Side-chain substitutions in a minibinder against a Conexibacter DUF192 protein

The target was a DUF192 domain-containing protein from Conexibacter: MCPNRLLPLARQPLLPPLDRLDARRAATPLARLRGLAGIAPDEVAATTALLLPRTRSIHTFAMRFPLDLVWIGHDGRAVRIDAAVPPRRLRACARAAEVLELPAGTALVARLRPGAPVR

The starting binder was: MKDDKKTVKKARKLVERFYKEFKDDKTGREYFKSEEDLFKLLDKKEISVRQAVRFVIKLAEIFLEYYEEKYKDEEKIKALKKIIKELRKLLQ

The two are predicted to dock like this:
Amino acid sequence: MCPNRLLPLARQPLLPPLDRLDARRAATPLARLRGLAGIAPDEVAATTALLLPRTRSIHTFAMRFPLDLVWIGHDGRAVRIDAAVPPRRLRACARAAEVLELPAGTALVARLRPGAPVR
Amino acid sequence: MKDDKKTVKKARKLVERFYKEFKDDKTGREYFKSEEDLFKLLDKKEISVRQAVRFVIKLAEIFLEYYEEKYKDEEKIKALKKIIKELRKLLQ
Repeated sequence: MCPNRLLPLARQPLLPPLDRLDARRAATPLARLRGLAGIAPDEVAATTALLLPRTRSIHTFAMRFPLDLVWIGHDGRAVRIDAAVPPRRLRACARAAEVLELPAGTALVARLRPGAPVR
Repeated sequence: MKDDKKTVKKARKLVERFYKEFKDDKTGREYFKSEEDLFKLLDKKEISVRQAVRFVIKLAEIFLEYYEEKYKDEEKIKALKKIIKELRKLLQ
């Protein structure tokens, strides 16, 4: 089930096998700032994901669970994957055009490698 | 960016000014409690001053987009542009 705060956001199509994710797009500046911050661990599903467009850096300051990050280049391919990033951290990827955030431990992301098409 | 005491002190003051200017802003402060955590990470040397400055620039740029797009508040826009410019000089 999608967290209530994410329901108003437009769906973000992704390429298989990531198309099984319930991915949403953080199109506004505030949505990009918030990311998945503040959402309770029991509100997220294994398929929950949020794409932050035009984003090369993220924070986890208000996160209530660790994140997996898929940094996506301008060609729509993964350029770097950061697993299990704990709360209260900063991460950046200069080569990225955008980043996909999801709760850590998602099996679909565990098999993802740099160069894989994401969108 | 230099990691001496003078540069760190200037960066800290600029970051504090950003948060002070926007602490009552419903759109930013309500959704984000980063100042205390940011300074804790910096004080514990878990992040560099460069990382902290880059983070605040990111926040300021997001607020700038928001104010330019939605509120069109020229005083806030001008303040954000000035803070971003000063912070970017520290990264040089």

All structures and effects on binding described here were computed predictions, not laboratory measurements.

The first mutant gave the binder isoleucine in place of Leu38, tryptophan in place of Ile62, threonine in place of Glu65 and arginine in place of Tyr66. Predicted binding was weaker. Ile62 had rested against target Pro29 and Leu33, and Glu65 had formed a salt bridge with target Arg32. Added bulk or lost charge pairing may have hurt, but the mutant could not be placed reliably.

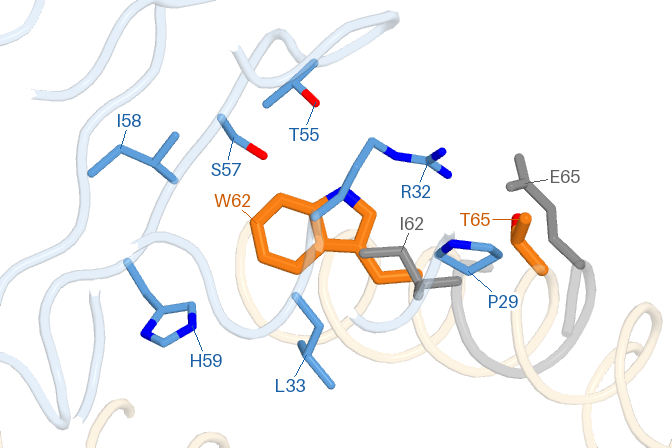
Tryptophan in place of Ile62 and threonine in place of Glu65 (old gray, new orange), overlaid on the earlier pose near target Pro29, Arg32 and Leu33 (blue). Here and below, any dashes link polar atoms that lie close in one sampled model; the text follows the consensus of the predictions, so the two can differ.

Methionine in place of Phe32, proline in place of Asp37, methionine in place of Ile47 and leucine in place of Phe55 were together disfavored by the calculation. Asp37 had paired with target Arg88, while Phe55 had covered target His59, Phe61 and Leu90. The new contacts were uncertain, but proline removed a charge and may have distorted the binder's second helix.

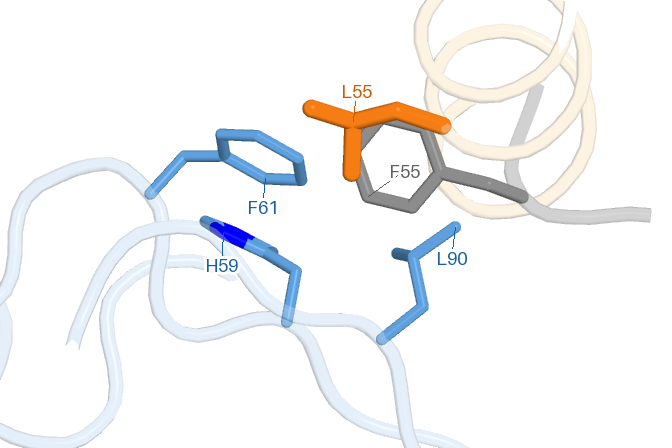
Leucine in place of Phe55, with target His59, Phe61 and Leu90.

With glutamine in place of Leu38 and valine in place of Ile62, predicted binding was reduced. No dependable pose emerged. A polar group beside target Phe61 and a shorter side chain beside target Pro29 and Leu33 could each have loosened nonpolar packing.

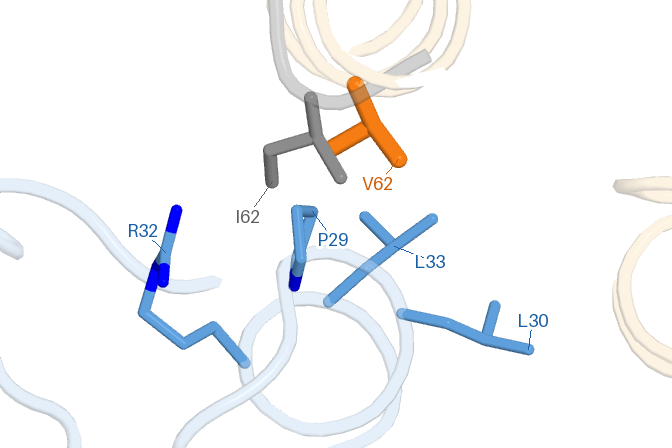
Valine in place of Ile62, with target Pro29, Leu30, Arg32 and Leu33.

A mutant with isoleucine in place of Thr27 and isoleucine in place of Phe55 was inferior by the score. Its placement was unresolved. Thr27 had made no lasting contact, so suspicion fell on losing the aromatic ring that had met target His59, Phe61 and Leu90.

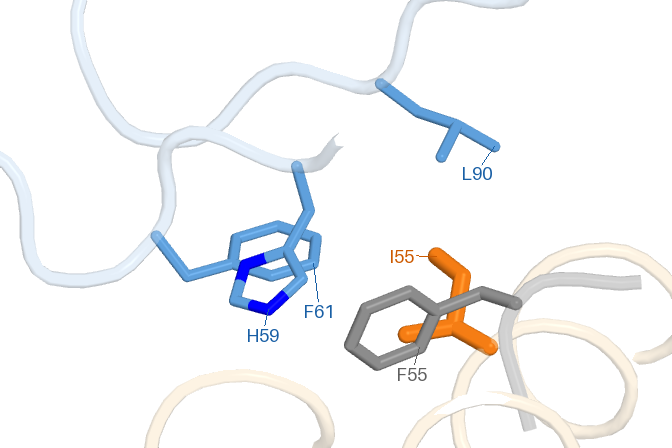
Isoleucine in place of Phe55, with target His59, Phe61 and Leu90.

Aspartate in place of the binder's Arg54 and lysine in place of Leu59 improved predicted binding, and this mutant became the running best. Asp54 had no steady partner, and Lys59 only grazed target Arg32, Leu33 and His59. Elsewhere, Ile62 gained contact with target Arg32, Glu69 reached target Pro29, and Glu65 formed a salt bridge with target Arg54. The benefit may therefore have come indirectly, through the seating of the binder's third helix.

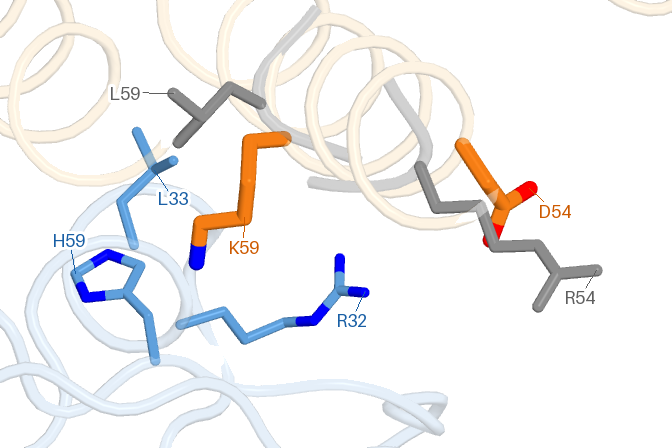
Lysine in place of Leu59 and aspartate in place of binder Arg54, with target Arg32, Leu33 and His59.

Predicted binding was much weaker with glutamine in place of Leu38 and aspartate in place of Lys59. The complex was too uncertain to interpret. Glutamine again removed the leucine that lay on target Phe61, and a short carboxylate may have been costly to bury near target Leu33.

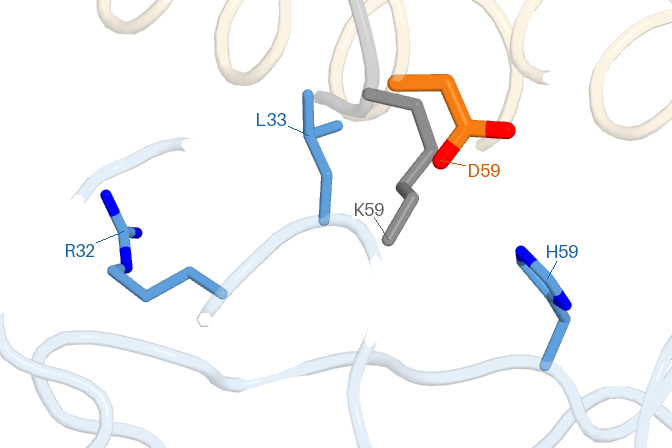
Aspartate in place of Lys59, overlaid on the earlier pose near target Arg32, Leu33 and His59.

Isoleucine in place of Leu38, combined with leucine in place of Glu65, was disfavored by the calculation. The binder adopted a different pose, in which Leu65 met target Phe61 and Ile38 had no consistent partner. The lost salt bridges to target Arg32 and Arg54 had plausibly helped to fix its orientation.

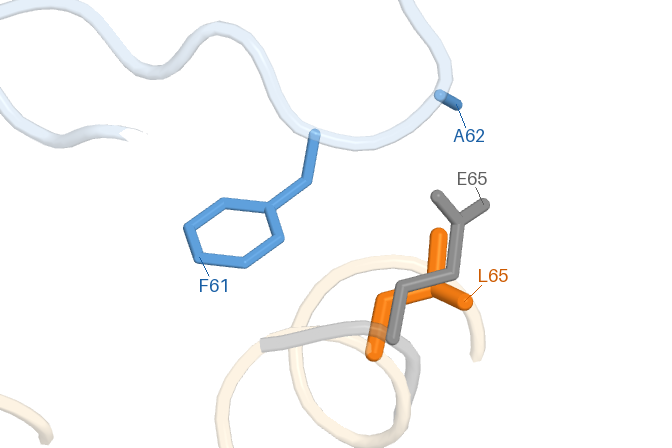
Leucine in place of Glu65, with the old binder overlaid on the new pose near target Phe61 and Ala62.

Tyrosine in place of Ser34 and serine in place of Glu65 reduced predicted binding. Tyr34 lay against target Phe61 and Ala62, whereas Ser34 had only brushed the surface. Ser65 still touched target Pro29 but formed neither salt bridge, a loss that may have outweighed the added packing.

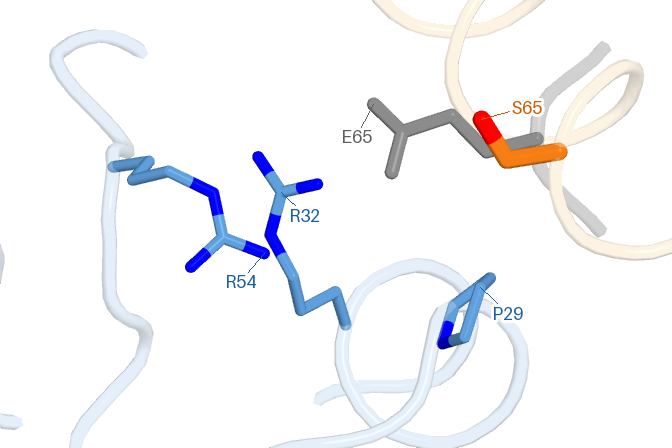
Serine in place of Glu65, with target Pro29, Arg32 and Arg54.

The next mutant carried asparagine in place of Asp37, glycine in place of Lys40, leucine in place of Phe55 and tryptophan in place of Glu65. It was far inferior by the score. Although it removed a positive charge near target Arg88, it also gave up the acids that paired with target Arg88, Arg32 and Arg54. Without a trustworthy pose, the cause remained open.

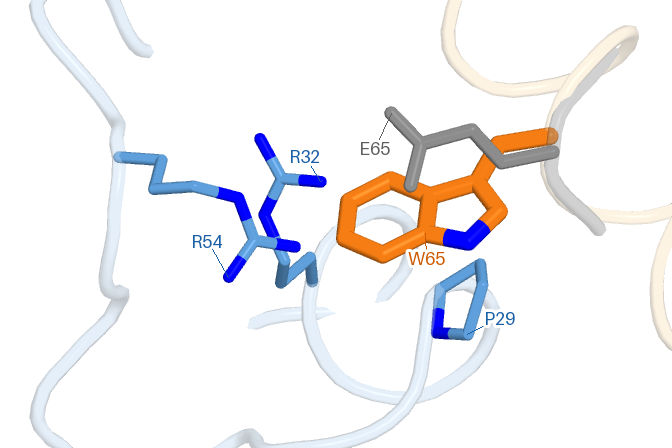
Tryptophan in place of Glu65, overlaid on the earlier pose near target Pro29, Arg32 and Arg54.

With isoleucine in place of Thr27 and valine in place of Ser34, predicted binding was stronger, and both substitutions entered the running best. Ile27 kept threonine's contact with target Leu30, while Val34 settled onto target His59 and Phe61, which serine had scarcely reached. Binder Glu30 also gained a salt bridge with target Arg34. Exchanging hydroxyl groups for hydrocarbon probably suited this largely nonpolar surface.

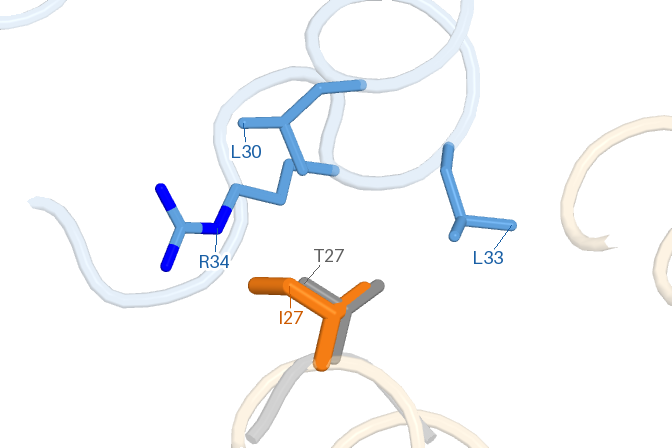
Isoleucine in place of Thr27, with target Leu30, Leu33 and Arg34.

Tryptophan in place of Glu65 and tyrosine in place of Glu69 sharply reduced predicted binding. Both glutamates had touched target Pro29, and Glu65 had paired with target Arg32. Aromatic rings can stack on proline and arginine, but no reliable arrangement appeared here, perhaps because of their bulk or the lost charge.

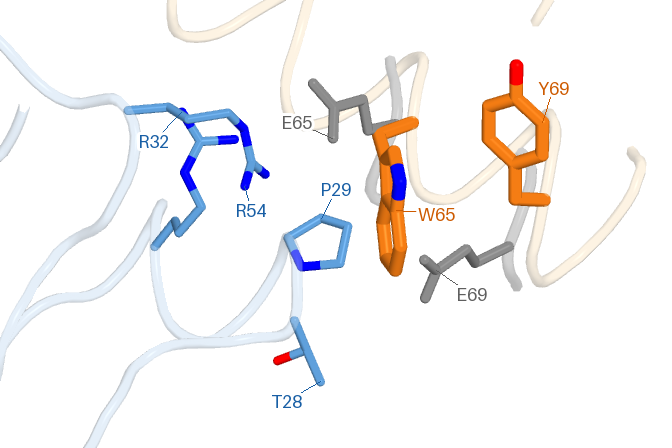
Tryptophan in place of Glu65 and tyrosine in place of Glu69, overlaid on the earlier pose near target Pro29, Arg32 and Arg54.

Lysine in place of Glu30, glutamine in place of Val34, tyrosine in place of Phe55 and tyrosine in place of Glu69 were strongly disfavored by the calculation. The binding geometry was left undefined. Lys30 may have repelled the former partner, target Arg34, while Gln34 and Tyr55 added polar groups where nonpolar ones had met target His59.

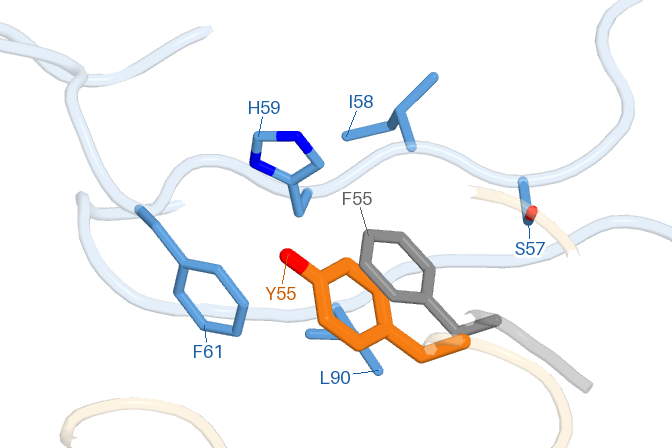
Tyrosine in place of Phe55, with target Ile58, His59, Phe61 and Leu90.

A mutant with isoleucine in place of Leu38 and histidine in place of Lys58 was superior by the score and became the running best. Lys58 had held its positive charge near target Arg56. Histidine, usually neutral, instead lay along target Thr55, Arg56 and Ser57 and hydrogen-bonded to the backbone of that arginine, which also gained a salt bridge from binder Asp54. Ile38 reached target Leu90 as well as Phe61, though Val34 lost contact with the latter. Relief of repulsion was a likely contributor, but neither substitution was tested alone.

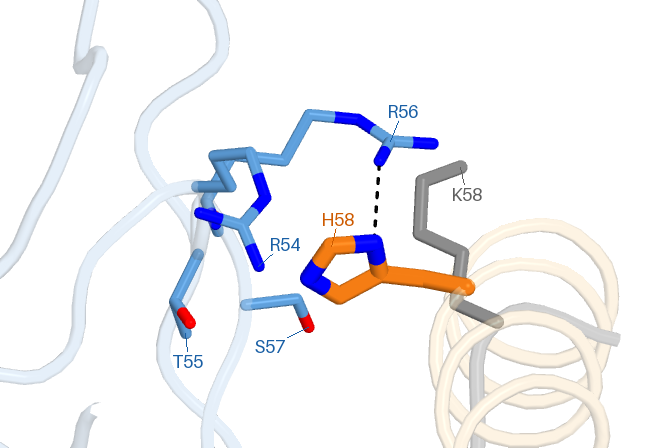
Histidine in place of Lys58, with target Arg54, Thr55, Arg56 and Ser57.

Glutamate in place of Lys10 and alanine in place of Val49 left predicted binding essentially unchanged. Neither binder position engaged the target before or after, and the substitutions were not kept.

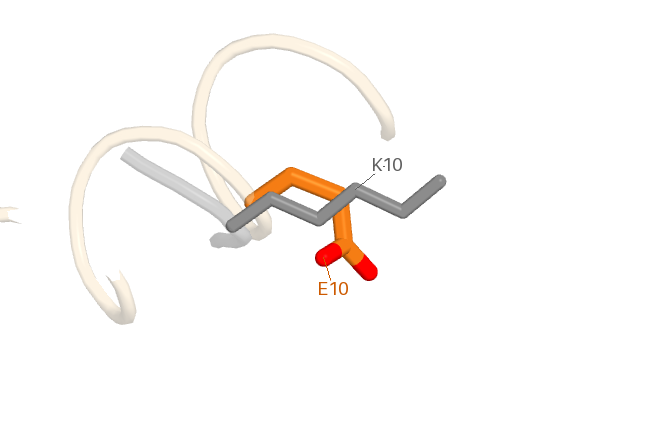
Glutamate in place of Lys10, with no target residue near enough to draw.

Alanine in place of Ile38, valine in place of Ile47, leucine in place of Tyr67 and serine in place of Glu69 improved predicted binding, giving a new running best. Val47, in a loop, still touched target Leu90, but Ala38 only skimmed target Phe61 and Leu90, Ser69 no longer met target Pro29, and position 67 stayed out of contact. Elsewhere, Ile27 reached target Pro29, Tyr31 hydrogen-bonded to that proline's backbone, and Glu30 met target Leu30, while Ile62 left target Pro29 and Leu33. Smaller side chains may have let the second helix settle differently.

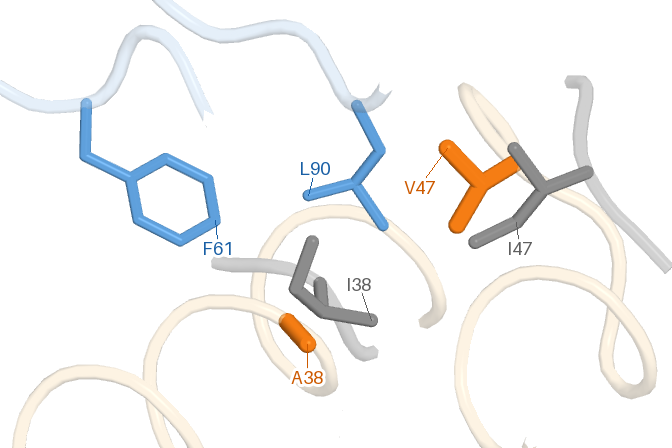
Alanine in place of Ile38 and valine in place of Ile47, with target Phe61 and Leu90.

With phenylalanine in place of Val34 and threonine in place of Ile62, predicted binding was much weaker. Phe34 kept valine's contacts with target Leu33 and His59 but exchanged target Phe61 for Arg34, and binder Phe55 also lost target Phe61. Thr62 still touched target Arg32. Poorer coverage of target Phe61 may have outweighed the salt bridge that binder Glu30 regained with target Arg34.

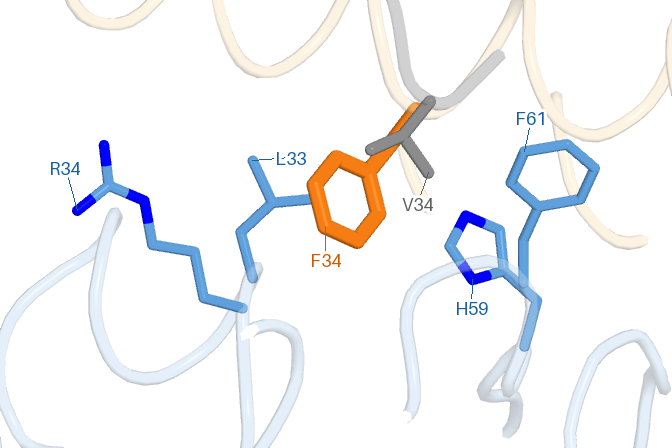
Phenylalanine in place of Val34, with target Leu33, Arg34, His59 and Phe61.

The best design overall, far superior to the start by the score, carried Ile27, Val34, Ala38, Val47, Asp54, His58, Lys59, Leu67 and Ser69: MKDDKKTVKKARKLVERFYKEFKDDKIGREYFKVEEDAFKLLDKKEVSVRQAVDFVIHKAEIFLEYLESKYKDEEKIKALKKIIKELRKLLQ

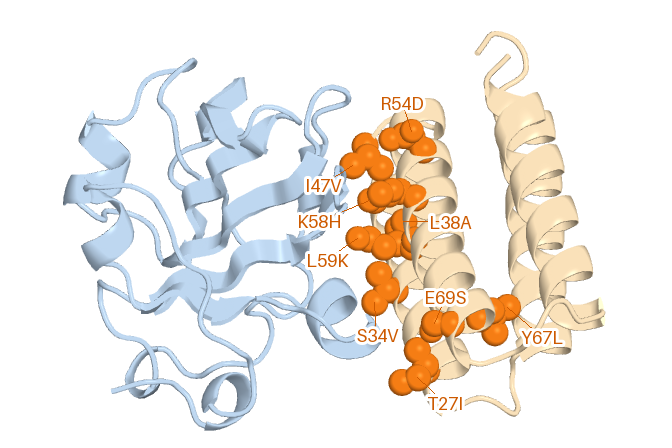
The final complex, with the target pale blue, the binder pale orange and side chains that differ from the start as orange spheres.

The predictions favored a binder that covered two largely nonpolar patches. Binder Val34, Leu41, Val47 and aromatic Phe55 covered the patch formed by target His59, Phe61 and Leu90, with alanine sufficient at position 38, while Ile27 and Tyr31 covered target Pro29, Leu30 and Leu33. Acids suited the surrounding arginines: binder Asp54 and Glu61 paired with target Arg56, and Glu65 with target Arg32 and Arg54. Binder Tyr31, His58 and Lys59 added hydrogen bonds to the target backbone.

The calculation disfavored every mutant that replaced binder Phe55, Ile62 or Glu65, put glutamine at position 38, or put a side chain larger than valine at position 34. Positive charge facing target Arg34 or Arg56 also appeared best avoided. Because substitutions always came in groups, these preferences for single positions remained inferences.